Designing a nanobody against a DUF177 domain-containing protein

The target is a DUF177 domain-containing protein from Bacteroidota, possibly a single domain of it.

Target sequence: MNKKENSYIIPITGLSVGYREYQYVIDDSFFEMFDYSEVRKGLVSVNLGILKQESSFILSLEINGKVVLACDRCGDNYEQDIQNTAEVFLKYGDIFEENNDDVIVITKDECEFDVSSLIYEYIILALPIHRVHQDKNDCNPEVIKYLEENEVKETTEIDPRWKCLENYNKEKDN

Starting nanobody, numbered sequentially along the chain: QVQLVESGGGLVQPGRSLRLSCAASGYDVSSYREAWYRQAPGKQRELVASIFVSGATYYADSVKGRFTISRDNGKNTVYLQMNSLKPEDTAVYYCNVPALQYWGQGTQVTVSS

Predicted structure:
């Protein structure tokens, strides 16, 4: 007897007409399933609603939580709040299609549907363009100090740390 | 800021009708799935009806054929039309936007002779 249990696999052929919900808690182990993921750590709640109709399904995803990203300003990790919602249609057809535009075509031979990739994609889509600590004071203070000291001199001069060193040694130069 | 204000509840006789309103602000009702829940005394909150972004609807078996959920984008309001009310429909009714994790304060519906 082969019992294969994956909490992200839905037995779509066994669903009755109507509505049901599946709830997922997405943690670090989820992201480990995806190679080269931008996100490796988080705690994200996902509600998956499935409305089964006679020949189609409407999947409703509601995503809320926190993920860990590298700050683009200072390089240290920070917690990013994320939120997303989506509706995706599943319908039967002759050939599997997962192209775009919130429609997925599945074949009648498929008795199961794996929602993990869908969840992952909508988590990634919820990430902000500018990935920085909300408060600049939470950034690495050494990096912020360096950036502030170089704000004017980067257009005209050498590294401030180098300039400081140069002052100590200027008359001994070599 | 998100706000949901339910209204339209009251005391009615069995067989009568009520229309509940969920007036929303801070977001467009057309962009999110909306739901009505109810909670009777001593019972758990249960899903009554939902309207999806696509316009598709769901109803619990206990209300199917009697209740209708609808959306008016111009008024940014979601409605629950409740016909042929029964004593078993007595509850506090809440509107909810699951994706925003926001609940209204609730409106009491009492069906009693």
């Amino acid at each position: 007897m082969n019992k294969k249990e994956n909490s992200y696999i839905i037995p779509i052929t066994g669903l009755s007409v109507g509505y049901r919900e599946y709830q997922y808690v997405i943690d670090d182990s989820f992201f480990e399933m995806f190679d080269y993921s931008e996100v490796r750590k988080g705690l994200v709640s996902v509600n998956l609603g499935i409305l089964k109709q006679e020949s189609s399904f409407i999947l409703s995803l509601e995503i809320n939580g926190k993920v860990v990203l590298a700050c683009d300003r200072c390089g240290d990790n920070y917690e990013q709040d994320i939120q997303n919602t989506a509706e995706v249609f599943l319908k039967y057809g002759d050939i599997f299609e997962e192209n775009n535009d919130d429609v997925i075509v599945i074949t009648k031979d498929e008795c199961e549907f794996d929602v993990s990739s869908l969840i992952y994609e909508y988590i990634i889509l919820a990430l902000p363009i500018h990935r920085v600590h909300q408060d600049k004071n939470d950034c690495n203070p050494e990096v912020i100090k360096y950036l502030e000291e170089n704000e004017v001199k980067e257009t005209t001069e050498i590294d401030p740390r180098w300039k400081c060193l140069e002052n100590y040694n200027k008359e001994k130069d070599n | 800021q998100v706000q949901l204000v339910e209204s339209g509840g009251g005391l009615v006789q069995p067989g009568r009708s009520l229309r509940l309103s969920c007036a929303a602000s801070g977001y467009d009702v057309s962009s999110y799935r909306e739901a009505w829940y109810r909670q009777a005394p001593g019972k758990q909150r249960e899903l009554v009806a939902s309207i999806f972004v696509s316009g598709a609807t769901y109803y619990a078996d206990s209300v199917k054929g009697r209740f209708t959920i609808s959306r008016d984008n111009g008024k940014n309001t979601v409605y629950l039309q409740m016909n042929s009310l029964k004593p078993e429909d007595t509850a506090v009714y809440y509107c909810n936007v699951p994706a925003l994790q926001y609940w209204g304060q609730g409106t009491q519906v009492t069906v009693s002779s």

All structures and binding effects here are model predictions, and experiments might show something different.

Mutant 1. Do S31P and F52S together impair predicted binding? The binder's S31, in CDR1, only grazes target T85, while F52, in CDR2, rests against target Y19, L51, S60 and E87. Result: Yes, predicted binding is badly impaired, and the nanobody cannot be placed reliably. Serine probably leaves the aromatic ring's space unfilled, and proline may distort CDR1, but either could be responsible. The starting design stays.

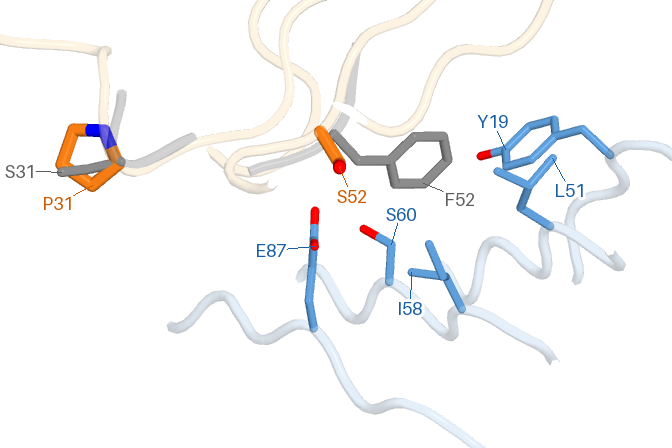
S31P and F52S laid onto the earlier pose near target Y19, L51, I58, S60 and E87, with old side chains gray, new ones orange and target residues blue. Here and below, any dashes link polar atoms that lie close in one sampled model; the discussion ignores those that don't recur across predictions.

Mutant 2. If L100R were adopted, would it be worth keeping? The binder's L100 sits in CDR3 and just brushes target Q83. Result: No, predicted binding declines, and the binding geometry becomes uncertain. Arginine may be hard to accommodate in this version of the loop, though the leucine's slight contact does not explain the loss.

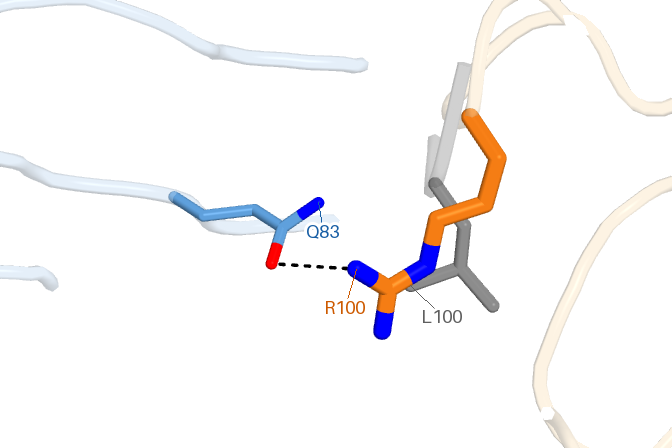
L100R beside target Q83.

Mutant 3. Does modelled binding drop with R33Y and S54K? The binder's R33, in CDR1, hydrogen-bonds to target Y19 and forms salt bridges with E21 and E62. Its S54, in CDR2, makes hydrogen bonds to target E87, one involving backbone, and leans on F89. Result: Yes, it is predicted to drop sharply, with no dependable pose. Tyrosine removes a positive charge near two glutamates, and lysine may be too long for the serine's niche. Their effects cannot be separated.

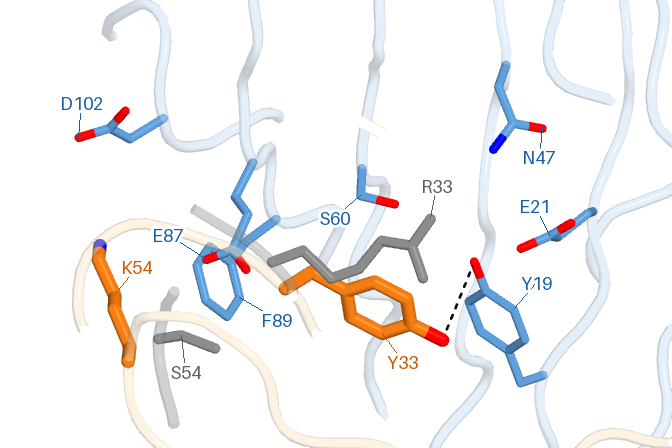
R33Y and S54K with target residues including Y19, E21, E87 and F89.

Mutant 4. Which is predicted to bind more tightly, the Y32H mutant or the best design so far? The binder's Y32, in CDR1, lies against target T85. Result: The best design so far, by a wide predicted margin. The mutant finds no convincing placement. In these surroundings, the smaller, more polar ring may not make up for the tyrosine's packing.

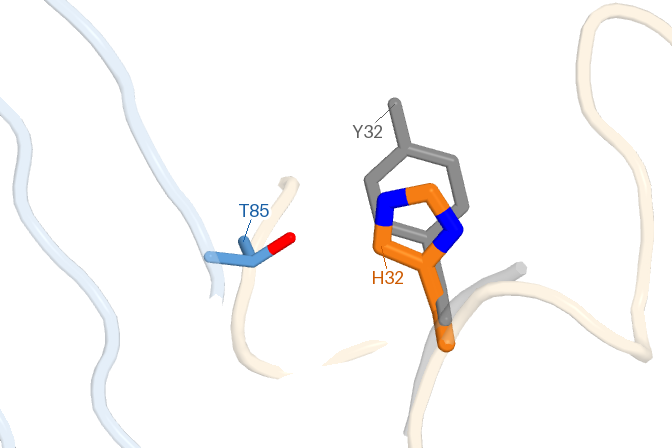
Y32H beside target T85.

Mutant 5. How does A99G change computed binding? The binder's A99, in CDR3, touches target E62 and makes backbone hydrogen bonds with N64 and Q83. Result: It boosts predicted binding, and A99G is carried forward. G99 holds the bond to N64 and gains no new partner, so the contacts do not account for the improvement. Glycine allows more backbone angles than alanine and may let the loop settle with less strain.

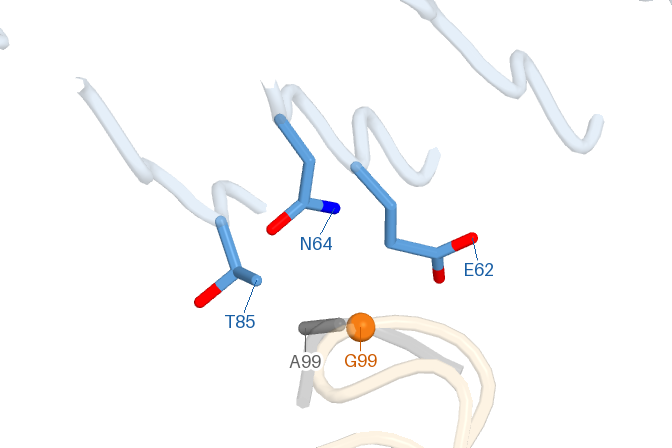
A99G with target E62, N64 and T85.

Mutant 6. Is L100R expected to give the target a stronger partner now that glycine precedes it? In the best design so far, the binder's L100 has no lasting contact with the target. Result: No, a much weaker one is predicted, with no trustworthy pose. Lost contacts cannot explain this, and the more flexible neighbour is apparently not enough to accommodate arginine.

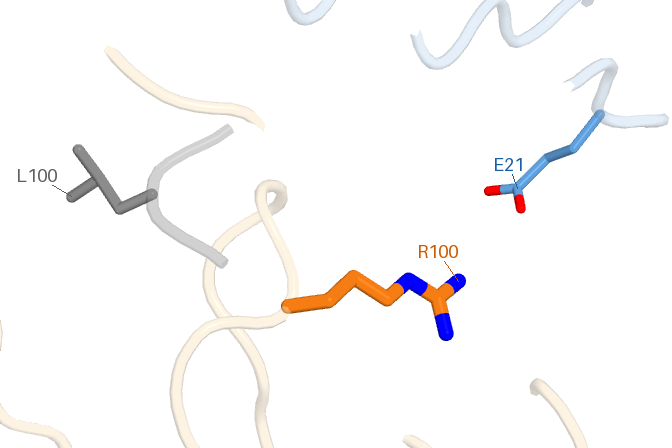
L100R laid onto the earlier pose, with target E21.

Mutant 7. Do F52E, A56Y and Y58L, all in CDR2, impair modelled binding? The binder's F52 nestles among target Y19, L51, I58, S60 and E87. Its A56 skims target L51, Q53 and I58, and its Y58 lies against target Y19 and L51. Result: Yes, the predicted loss is severe, and the complex has no settled arrangement. Two aromatic rings leave a largely hydrophobic patch, and a negative charge arrives near target E87. Both plausibly hurt, as might the bulk at position 56, but no mutation is isolated.

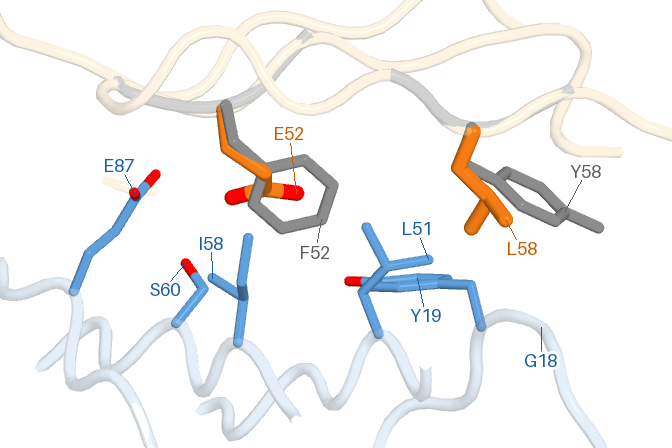
F52E and Y58L laid onto the earlier pose, with target Y19, L51, I58, S60 and E87.

Mutant 8. Would S31N and V53I be worth keeping? The binder's S31 lightly meets target T85. Its V53, in CDR2, lies against target E87 and shares a backbone hydrogen bond with it. Result: Yes, predicted binding improves, and both join the best design so far. N31 and I53 make the same contacts as their predecessors, so the cause is unclear. Slightly larger side chains may fit more snugly, but neither can be credited alone.

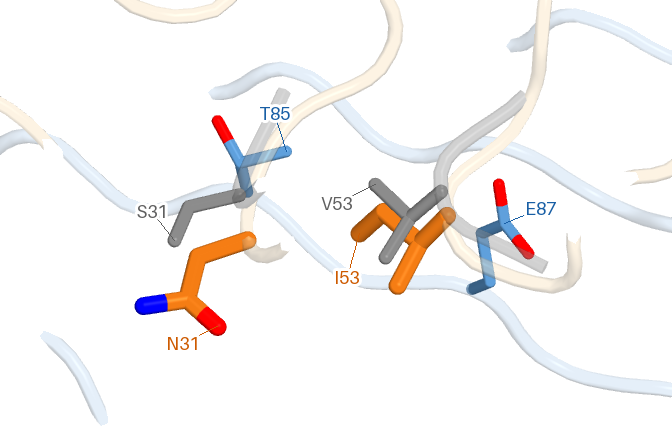
S31N and V53I with target T85 and E87.

Mutant 9. With N31 and I53 in place, does computed binding drop with L100R? The binder's L100 makes only glancing contact with target Q83. Result: Yes, it drops steeply in the prediction, and the nanobody's position is unresolved. These surroundings also seem unsuited to arginine, for reasons the contacts do not reveal.

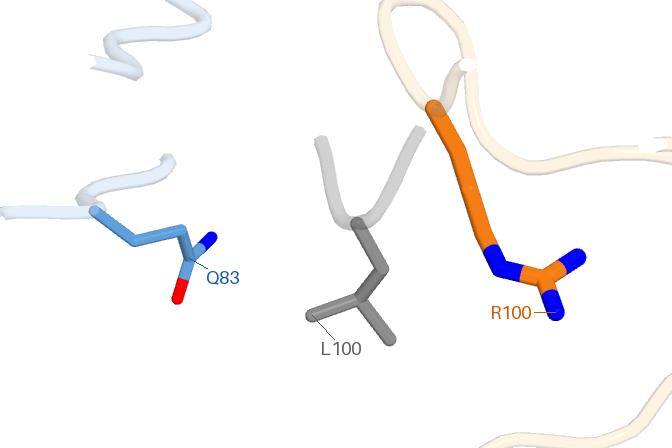
L100R laid onto the earlier pose, beside target Q83.

Mutant 10. Which is expected to bind more tightly, a mutant with Y58W and P98Y or the best design so far? The binder's Y58 rests on target Y19 and L51, while P98, in CDR3, grazes target E62 and N64. Result: The prediction favors the best design so far. W58 keeps the tyrosine's partners, and Y98 presses against E62. Elsewhere, binder R33 gains contact with target Y19, F52 with I58, and G99 a backbone hydrogen bond with E62. However, R33 loses its salt bridges to E21 and E62. The added bulk may rearrange the interface without repaying that loss.

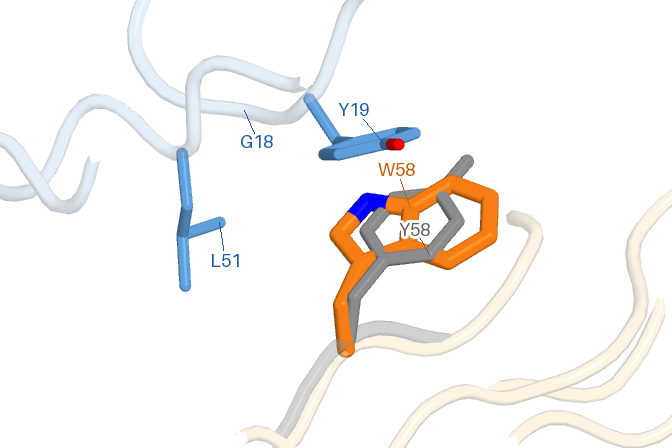
Y58W with target G18, Y19 and L51.

Mutant 11. How do F52Y and S54H change modelled binding? The binder's F52 contacts target Y19, L51, S60 and E87, and S54 hydrogen-bonds to E87 beside F89. Result: They erode predicted binding heavily, leaving no credible pose. Tyrosine adds only a hydroxyl, but a snug hydrophobic site may lack room for it. Histidine could equally crowd the spot where serine bonds to E87.

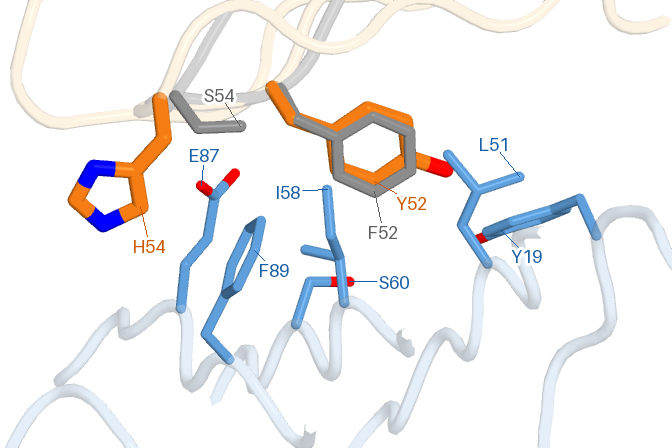
F52Y and S54H with target Y19, L51, I58, S60, E87 and F89.

Mutant 12. Is E34M expected to give the target a stronger partner? The binder's E34, in CDR1, makes no persistent contact with the target. Result: No, a weaker one is predicted. M34 does not engage the target either. Binder F52 gains contact with target I58, but G99 loses a backbone hydrogen bond to Q83 that the best design so far makes, and Q101 parts from target N64. The effect is probably indirect, through the positioning of CDR3.

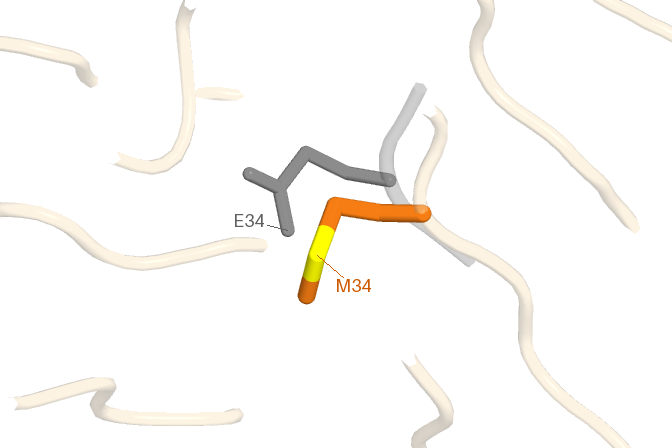
E34M, with no target residue close enough to be drawn.

Mutant 13. Do D28T, Y32H and I53Q impair computed binding? The binder's D28, in CDR1, has no regular target partner. Its Y32 rests against target T85, and I53 meets target E87 through packing and a backbone hydrogen bond. Result: No, they improve predicted binding, and all are kept. T28 stays clear of the target, Q53 preserves the E87 contacts, and H32 touches and hydrogen-bonds to target E62. Binder N31 gains a backbone hydrogen bond with target T85. Binder R33 trades its salt bridges for hydrogen bonds to target N47 and the backbone of S60, while G99 loses its bond to Q83. The new polar network may outweigh the losses. Since Y32H alone fared poorly in mutant 4, its value seems to depend on the other changes made since.

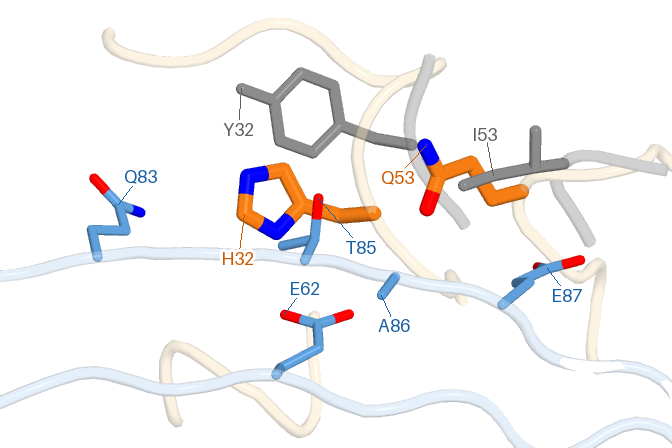
Y32H and I53Q with target E62, Q83, T85, A86 and E87.

Mutant 14. Would L100R and Y102W be worth keeping together? The binder's L100 now skims target E62, N64 and Q83, while Y102, also in CDR3, has no stable target contact. Result: Yes, predicted binding improves, and both are carried forward. R100 lies along E62 and N64, forms a salt bridge with E62 and hydrogen-bonds to Q83. W102 does not engage the target, and binder F52 loses contact with target E87. Arginine may suit this site now because R33 no longer pairs with E62, or because W102 reshapes the loop. This mutant cannot distinguish those explanations.

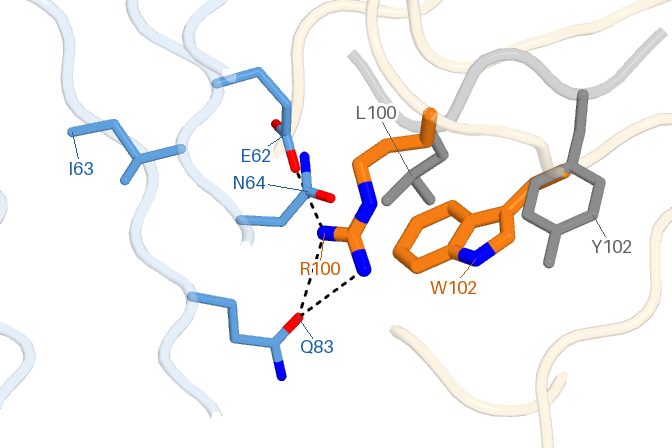
L100R and Y102W with target E62, I63, N64 and Q83.

Mutant 15. Does modelled binding drop with R100H and W102L? The binder's R100 engages target E62, N64 and Q83, whereas W102 has no lasting partner on the target. Result: Yes, the predicted drop is large. Neither H100 nor L102 holds a target contact. Binder H32 gains packing against target E62, and R33 gains a salt bridge with E21 and a backbone hydrogen bond with E62, but these do not compensate. Histidine, shorter and usually neutral, probably cannot do the arginine's job, although losing tryptophan may also matter.

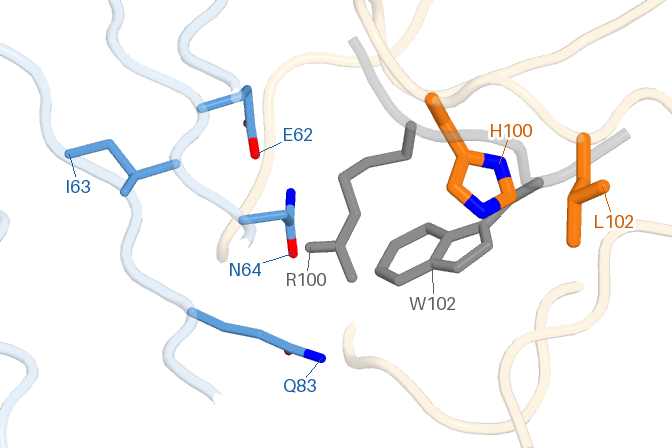
R100H and W102L with target E62, I63, N64 and Q83.

The best design overall is mutant 14, which differs from the start by D28T, S31N, Y32H, V53Q, A99G, L100R and Y102W. It is predicted to bind far better than the starting nanobody, and its interface is modelled with confidence.

Final sequence: QVQLVESGGGLVQPGRSLRLSCAASGYTVSNHREAWYRQAPGKQRELVASIFQSGATYYADSVKGRFTISRDNGKNTVYLQMNSLKPEDTAVYYCNVPGRQWWGQGTQVTVSS

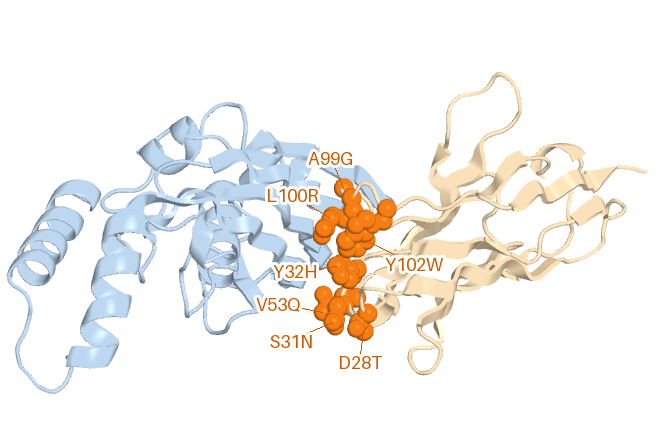
The final complex, with the target pale blue, the binder pale orange and side chains that differ from the start as orange spheres.

What does this target want from a binder? Its site is a face of beta strands, with a hydrophobic patch beside a polar, acidic region. On the patch, the predictions favor keeping binder F52 against target Y19, G49, L51, I58 and S60, supported by Y58 on Y19 and L51 and by framework L47 on Y19. At target E87, they favor backbone hydrogen bonds from binder positions 53 and 54. Valine, isoleucine and glutamine all serve at 53, while 54 appears to suit a small hydroxyl side chain.

In the polar region, the predictions favor hydrogen-bond donors and well-placed positive charge. Binder R33 bonds to target Y19, N47 and S60, and N31 makes a backbone bond with T85. Binder H32, V97 and R100 gather around target E62, with R100 also reaching N64 and Q83. Glycine at 99 is the only predicted gain traced to a single mutation.

The predictions argue against replacing E34 with methionine. They also discourage replacing F52 or R33, enlarging S54, or adding bulk at 58 and 98, though these were tested only in combinations. Above all, they favor H32 and R100 only in the right surroundings: each weakens modelled binding when introduced alone into earlier designs, yet both belong to the best one.